Side-chain preferences of a minibinder against an anti-sigma factor antagonist

An arginine stands out among the largely nonpolar residues along one helix of the target, an anti-sigma factor antagonist from Streptosporangiales. That helix, a second helix and nearby loops form the site for a 69-residue minibinder. All structures and changes in binding described here are predicted by computation, and none has been measured in an experiment.

Target sequence: MPSLTLAHQHLSGVTVVAVTGEMDATNRADLEAYLKEARAAPAERLVFDLSGVPFMDSSGLHVLLKCATDCLKAGGVVHLAGVQPLPARLFEITGVVAHLPVHERVEDAIAAALDSSERSS

Starting binder sequence: SLEREEEIVEEFREEAKKIEEIGKKTGEIEEAIDKLVDQAYLYLRQIINKEKQEKVLDIAKEVYKILKQ

The predicted pose of the binder on its target:
Amino acid sequence: MPSLTLAHQHLSGVTVVAVTGEMDATNRADLEAYLKEARAAPAERLVFDLSGVPFMDSSGLHVLLKCATDCLKAGGVVHLAGVQPLPARLFEITGVVAHLPVHERVEDAIAAALDSSERSS
Amino acid sequence: SLEREEEIVEEFREEAKKIEEIGKKTGEIEEAIDKLVDQAYLYLRQIINKEKQEKVLDIAKEVYKILKQ
């Protein structure tokens, strides 16, 4: 069973969280705990690098969206990067992209996160 | 085969109808949406043909819309 691997970096005022592995109910608690530790501030520029996530079920989605929503409510910004085909279908069904910008490359998401705080609400 | 994948699409259509009916009856809309999403994934993984995949997605999107209204 692939394990969940998590990493983060703070880069010029952007927090990048990289997820590798499946995001599901079996590792939901580990993901939630890691996100609490990795966050720099309630209102920050947050990028999720999902390029290593081949599968995400509804549990994984709920964790991702809760973290993103809390950041947005505090006045931060959230961008997603590297969404693979199967999770992208989940995002299509649920309309996640109406709430969160998605980029092909992490570098594009970081650049957008630095720029979007001047124009987003 | 294409005929087998069409059967898989129809199996998902029936499952999606059940999820819709249960969600409407119980009022547990978020749980119904979670099940719909998870089931759509399971059925999509069994289909290679792009046209058949789009049918599964169309069915899922329609049920999602009904549950959210």

The binder's second helix lies against the target from F55 to H62, while its third runs past the arginine, R89, toward I93 and T94. Each mutant is made from the best design so far, called the reference, and compared with it. The starting binder is the first reference.

The mutation L44M alters a leucine in the binder's second helix that only grazes target R89. Computed binding is essentially unchanged, and the reference stays. The methionine rests more fully against R89, but binder Y41 loses its packing with target M56, so the two effects may cancel.

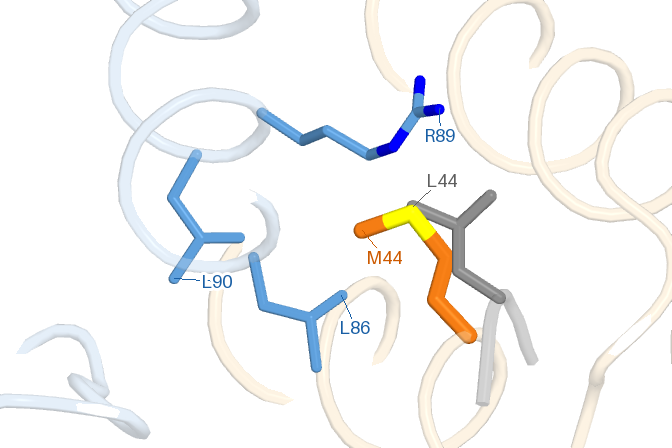
L44M is shown with the old side chain in gray, the new one in orange and target L86, R89 and L90 in blue. The close-ups each come from a single predicted structure, whose polar contacts are dashed; the text follows the consensus of the predictions, so the two can differ.

In the third helix, K61E reverses the charge of a lysine that lies against target E92 and I93 and forms a salt bridge with E92. Computed binding goes up, and the mutant becomes the reference. The glutamate keeps the I93 contact and pairs with target R89, as binder D58 now does too. Acidic partners around the arginine appear to be worth more than the bridge to E92.

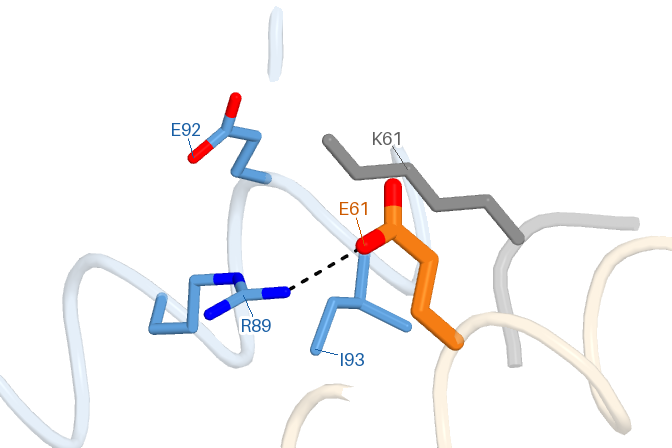
K61E is shown with target R89, E92 and I93.

Binder D34, in the second helix, touches target S58 and H62 and hydrogen-bonds to the histidine. With D34Q, computed binding goes down sharply, and the aspartate is retained. The mutant cannot be placed reliably on the target, so its contacts are unknown. Glutamine is longer and uncharged, and either difference could upset the pairing with H62.

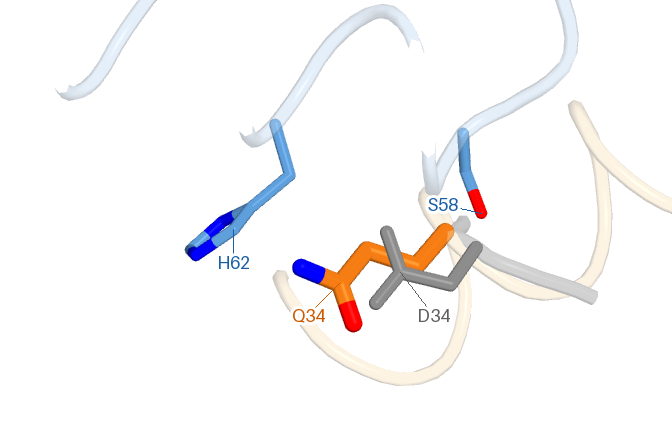
D34Q is shown beside target S58 and H62.

D34A instead trims the same aspartate, with its contacts to S58 and H62, to a methyl group. Again computed binding falls steeply, leaving the reference as it is. No dependable bound structure emerges. Since neither a longer polar residue nor a small nonpolar one substitutes, the short carboxylate itself probably matters.

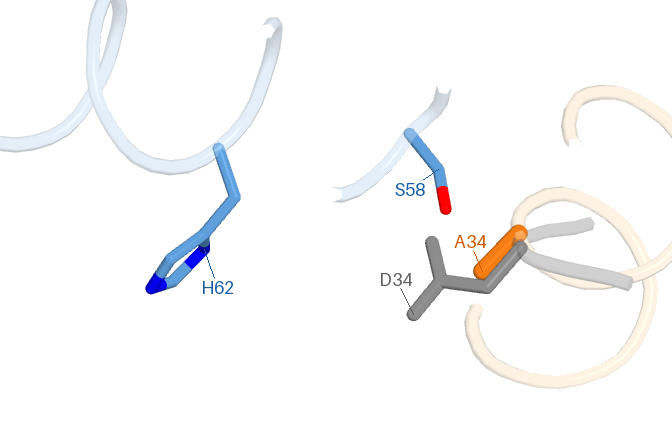
D34A is shown beside target S58 and H62.

R45K exchanges one positive side chain for another where the binder's second helix makes a salt bridge with target E22. Computed binding rises, and the mutation is carried forward. The lysine preserves the bridge and also lies against target E22 and F55. Its slimmer tip may let it settle closer to these loops than arginine can.

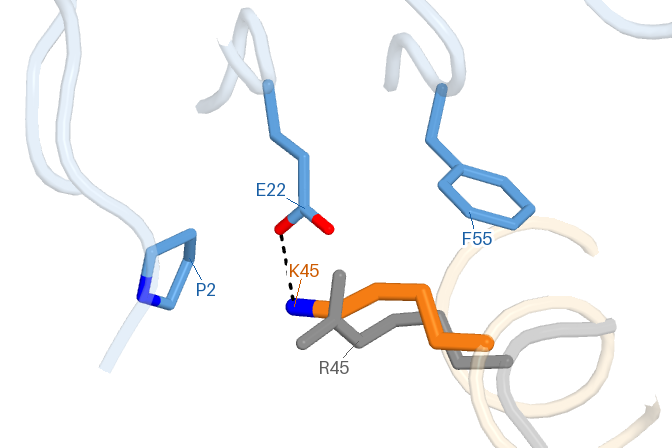
R45K appears with target P2, E22 and F55.

Near the end of the third helix, Y64W enlarges a tyrosine that contacts target I93 and T94 and hydrogen-bonds to the T94 backbone. Computed binding goes down, and the mutant is set aside. The tryptophan touches I93 and bonds to its backbone, leaving T94. Elsewhere, binder L57 gains contact with target L86 and a backbone hydrogen bond to R89, while binder Q53 loses L86. These distant changes suggest that the larger ring shifts the helix.

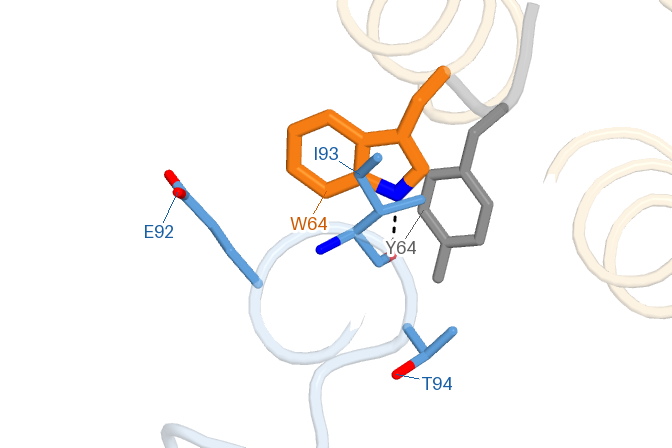
Y64W appears with target E92, I93 and T94.

In the current reference, Y41 of the binder's second helix hydrogen-bonds to target E22 and D24 and nestles against D24, F55, M56 and D57. The mutation Y41R sends computed binding far down and is not kept. The predicted complex is too uncertain to interpret. A positive charge might seem suited to these acidic loops, but it apparently cannot replace a flat ring tipped with a hydroxyl.

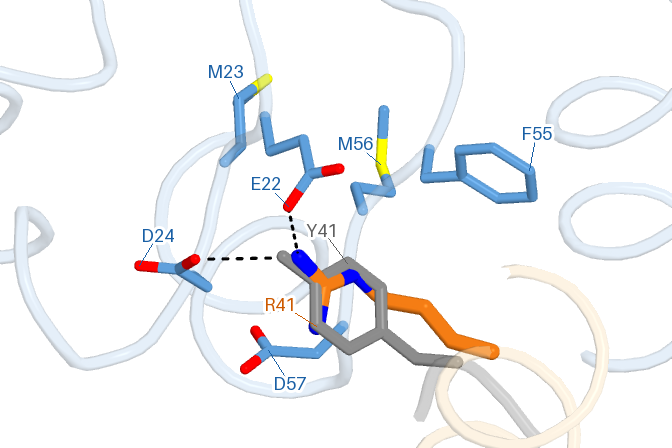
Y41R is drawn among target E22, M23, D24, F55, M56 and D57.

D38E adds a methylene to a second-helix aspartate that hydrogen-bonds to both the side chain and the backbone of target S58, close to the like charge of target D57. A large drop in computed binding follows, so D38 stays. The mutant has no well-defined placement. Because the charge is conserved, the likely cause is reach, with the longer side chain overshooting S58.

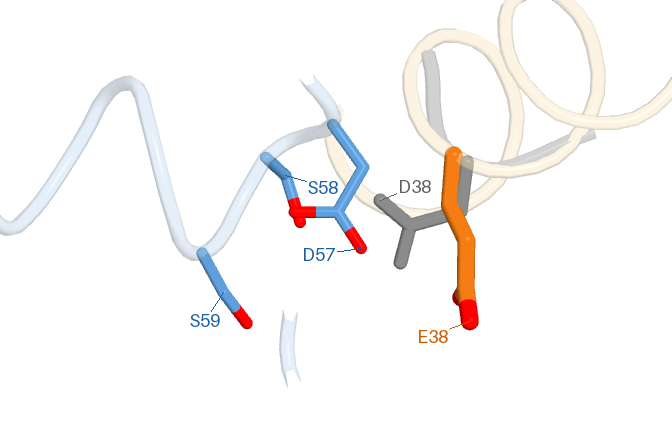
The D38E mutant is laid onto the earlier design's pose, with target D57, S58 and S59.

E54W puts a large aromatic residue in place of a third-helix glutamate that forms a salt bridge with target R89. Computed binding goes up, making this the new reference. The tryptophan lies across target P85, L86 and R89, and binder L57 gains contact with L86. Covering this largely nonpolar patch plausibly outweighs the lost bridge, especially as binder D58 and E61 remain available to the arginine.

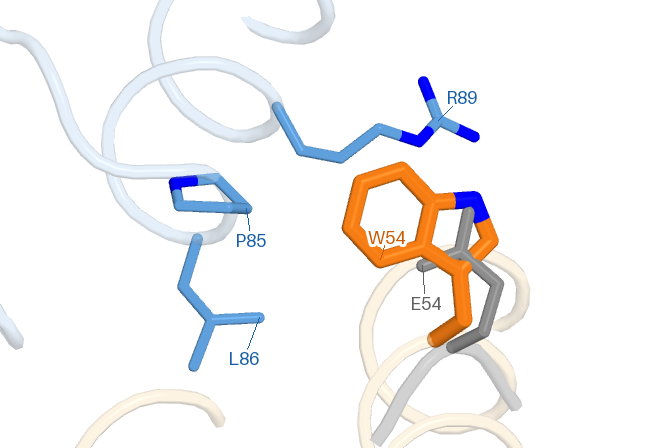
E54W is drawn with target P85, L86 and R89.

D38H returns to the aspartate that bonds to target S58, removing its negative charge from beside target D57. Computed binding goes down by a wide margin, and the reference holds. The histidine's contacts cannot be assigned with confidence. Any relief of repulsion seems minor, and together with D38E the result suggests that S58 calls for the particular geometry of aspartate.

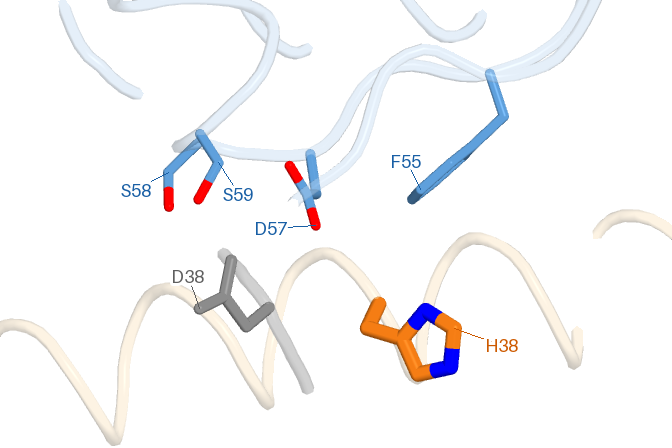
D38H is drawn with target F55, D57, S58 and S59.

Y41W places a larger ring where the tyrosine bonds to target E22 and D24 and rests along F55 to D57. Computed binding drops heavily, and the tyrosine is retained. The tryptophan contacts target F55, M56, L86, P87 and L90 and bonds to the M56 backbone, but the hydrogen bonds to the acidic residues are gone. Binder V37 also loses target D57, S58 and L90. The new nonpolar contact probably fails to repay these losses.

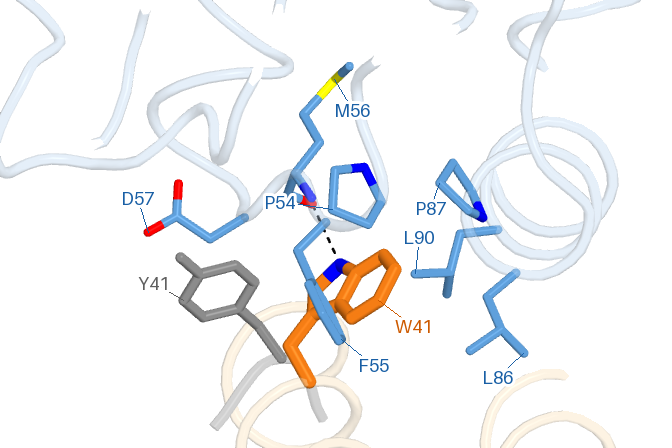
Y41W is shown among target P54, F55, M56, D57, L86, P87 and L90.

Binder L57, in the third helix, sits against target L86, R89 and I93. When L57V shortens it, computed binding goes down markedly, and the mutation is dropped. No trustworthy arrangement of the two chains is predicted. Valine branches close to the backbone and is less favorable in helices, so both reach and helix stability may suffer.

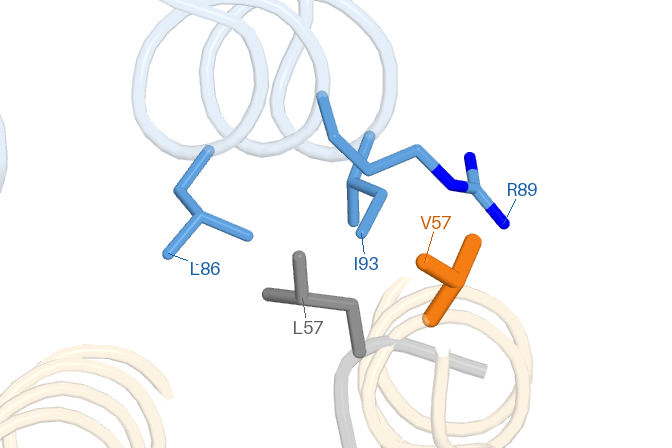
The L57V mutant is superimposed on the earlier design's pose, with target L86, R89 and I93.

Y64I replaces the tyrosine that touches target I93 and T94, and bonds to the T94 backbone, with a smaller aliphatic residue. Computed binding goes up, and the mutant takes over as the reference. The isoleucine contacts only I93, which binder L57 no longer touches. The contacts alone do not explain the gain, although the contrast with Y64W suggests that a compact side chain fits here more easily than a bulky ring.

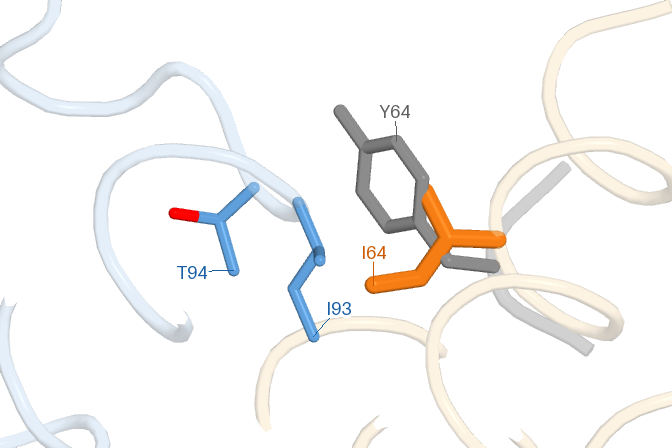
Y64I is shown next to target I93 and T94.

L57S substitutes a small polar residue for the leucine, which now rests on target L86 and R89. Computed binding falls a long way, so the leucine stays. The mutant's position on the target is unresolved. Like valine, serine is shorter and a poorer helix former than leucine, and it probably leaves L86 less well covered.

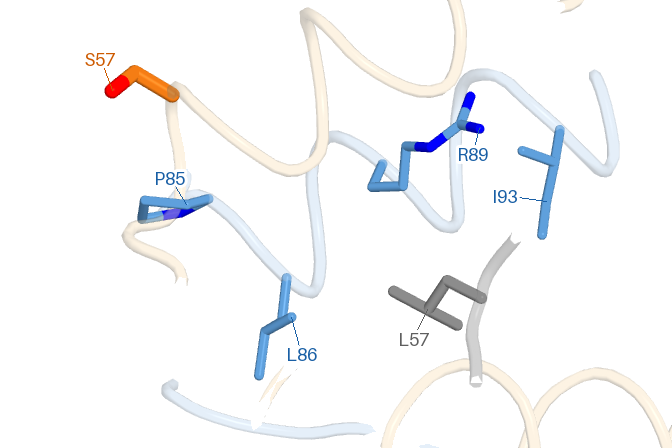
The L57S mutant is laid onto the earlier design's pose, with target P85, L86, R89 and I93.

Early in the third helix, Q53W replaces a glutamine that leans on target L86. Computed binding goes down, and the reference is unchanged. The tryptophan also touches L86, so the contacts offer no clear reason for the decline.

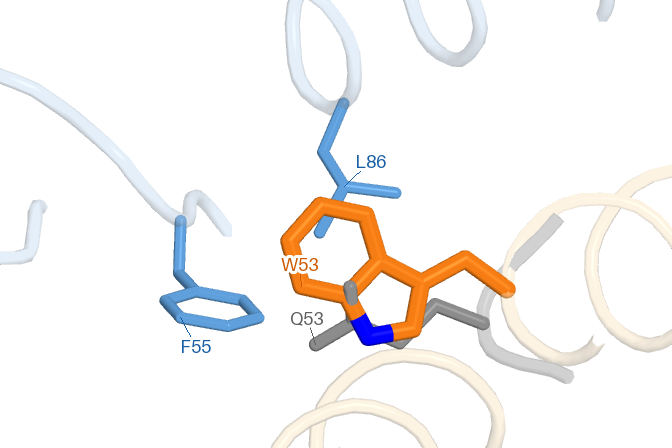
Q53W appears with target F55 and L86.

Q53L gives the same glutamine position, next to target L86, a nonpolar side chain of similar size. Here computed binding goes down steeply, and the glutamine is kept. The leucine only brushes L86, and binder K45 loses its packing against target E22. With both hydrophobic replacements faring worse, the position may prefer a flexible polar residue, though these small contact changes hardly account for so large a drop.

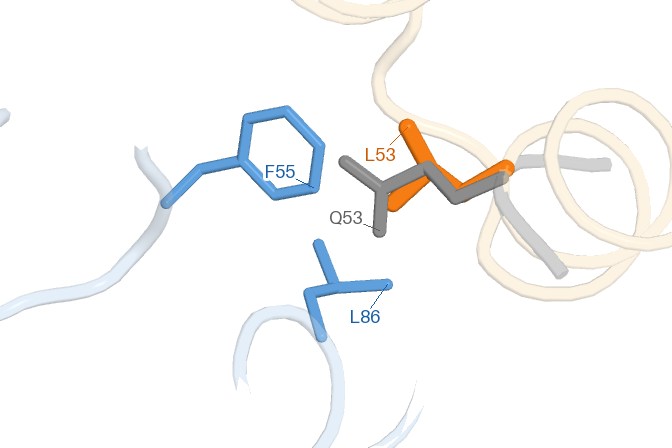
Q53L appears with target F55 and L86.

The best design overall is the reference established by Y64I, which also carries K61E, R45K and E54W. Its computed binding is far above that of the starting binder, and its interface is predicted with confidence.

Final binder sequence: SLEREEEIVEEFREEAKKIEEIGKKTGEIEEAIDKLVDQAYLYLKQIINKEKQWKVLDIAEEVIKILKQ

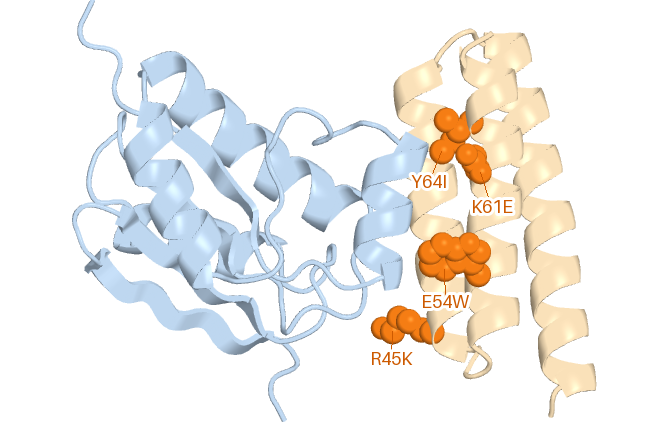
The whole final complex is shown with the target in pale blue, the binder in pale orange and the side chains that differ from the start as orange spheres.

On the binder's second helix, the predictions favor closely fitted polar contacts: aspartate at 34 for target H62, aspartate at 38 for target S58, and tyrosine at 41 to lie along target F55 to D57 while bonding to E22 and D24. Lysine is preferred to arginine at 45, opposite target E22, whereas position 44 accepts leucine or methionine. Every replacement tried at 34, 38 and 41 greatly lowers computed binding, even those that preserve charge or aromatic character.

On the third helix, the predictions favor nonpolar cover for the target from P85 to I93, through tryptophan at 54, leucine at 57 and a compact isoleucine at 64, together with acidic residues at 58 and 61 to pair with target R89. They argue against shortening the leucine at 57, enlarging the ring at 64, or exchanging the glutamine at 53 for tryptophan or leucine.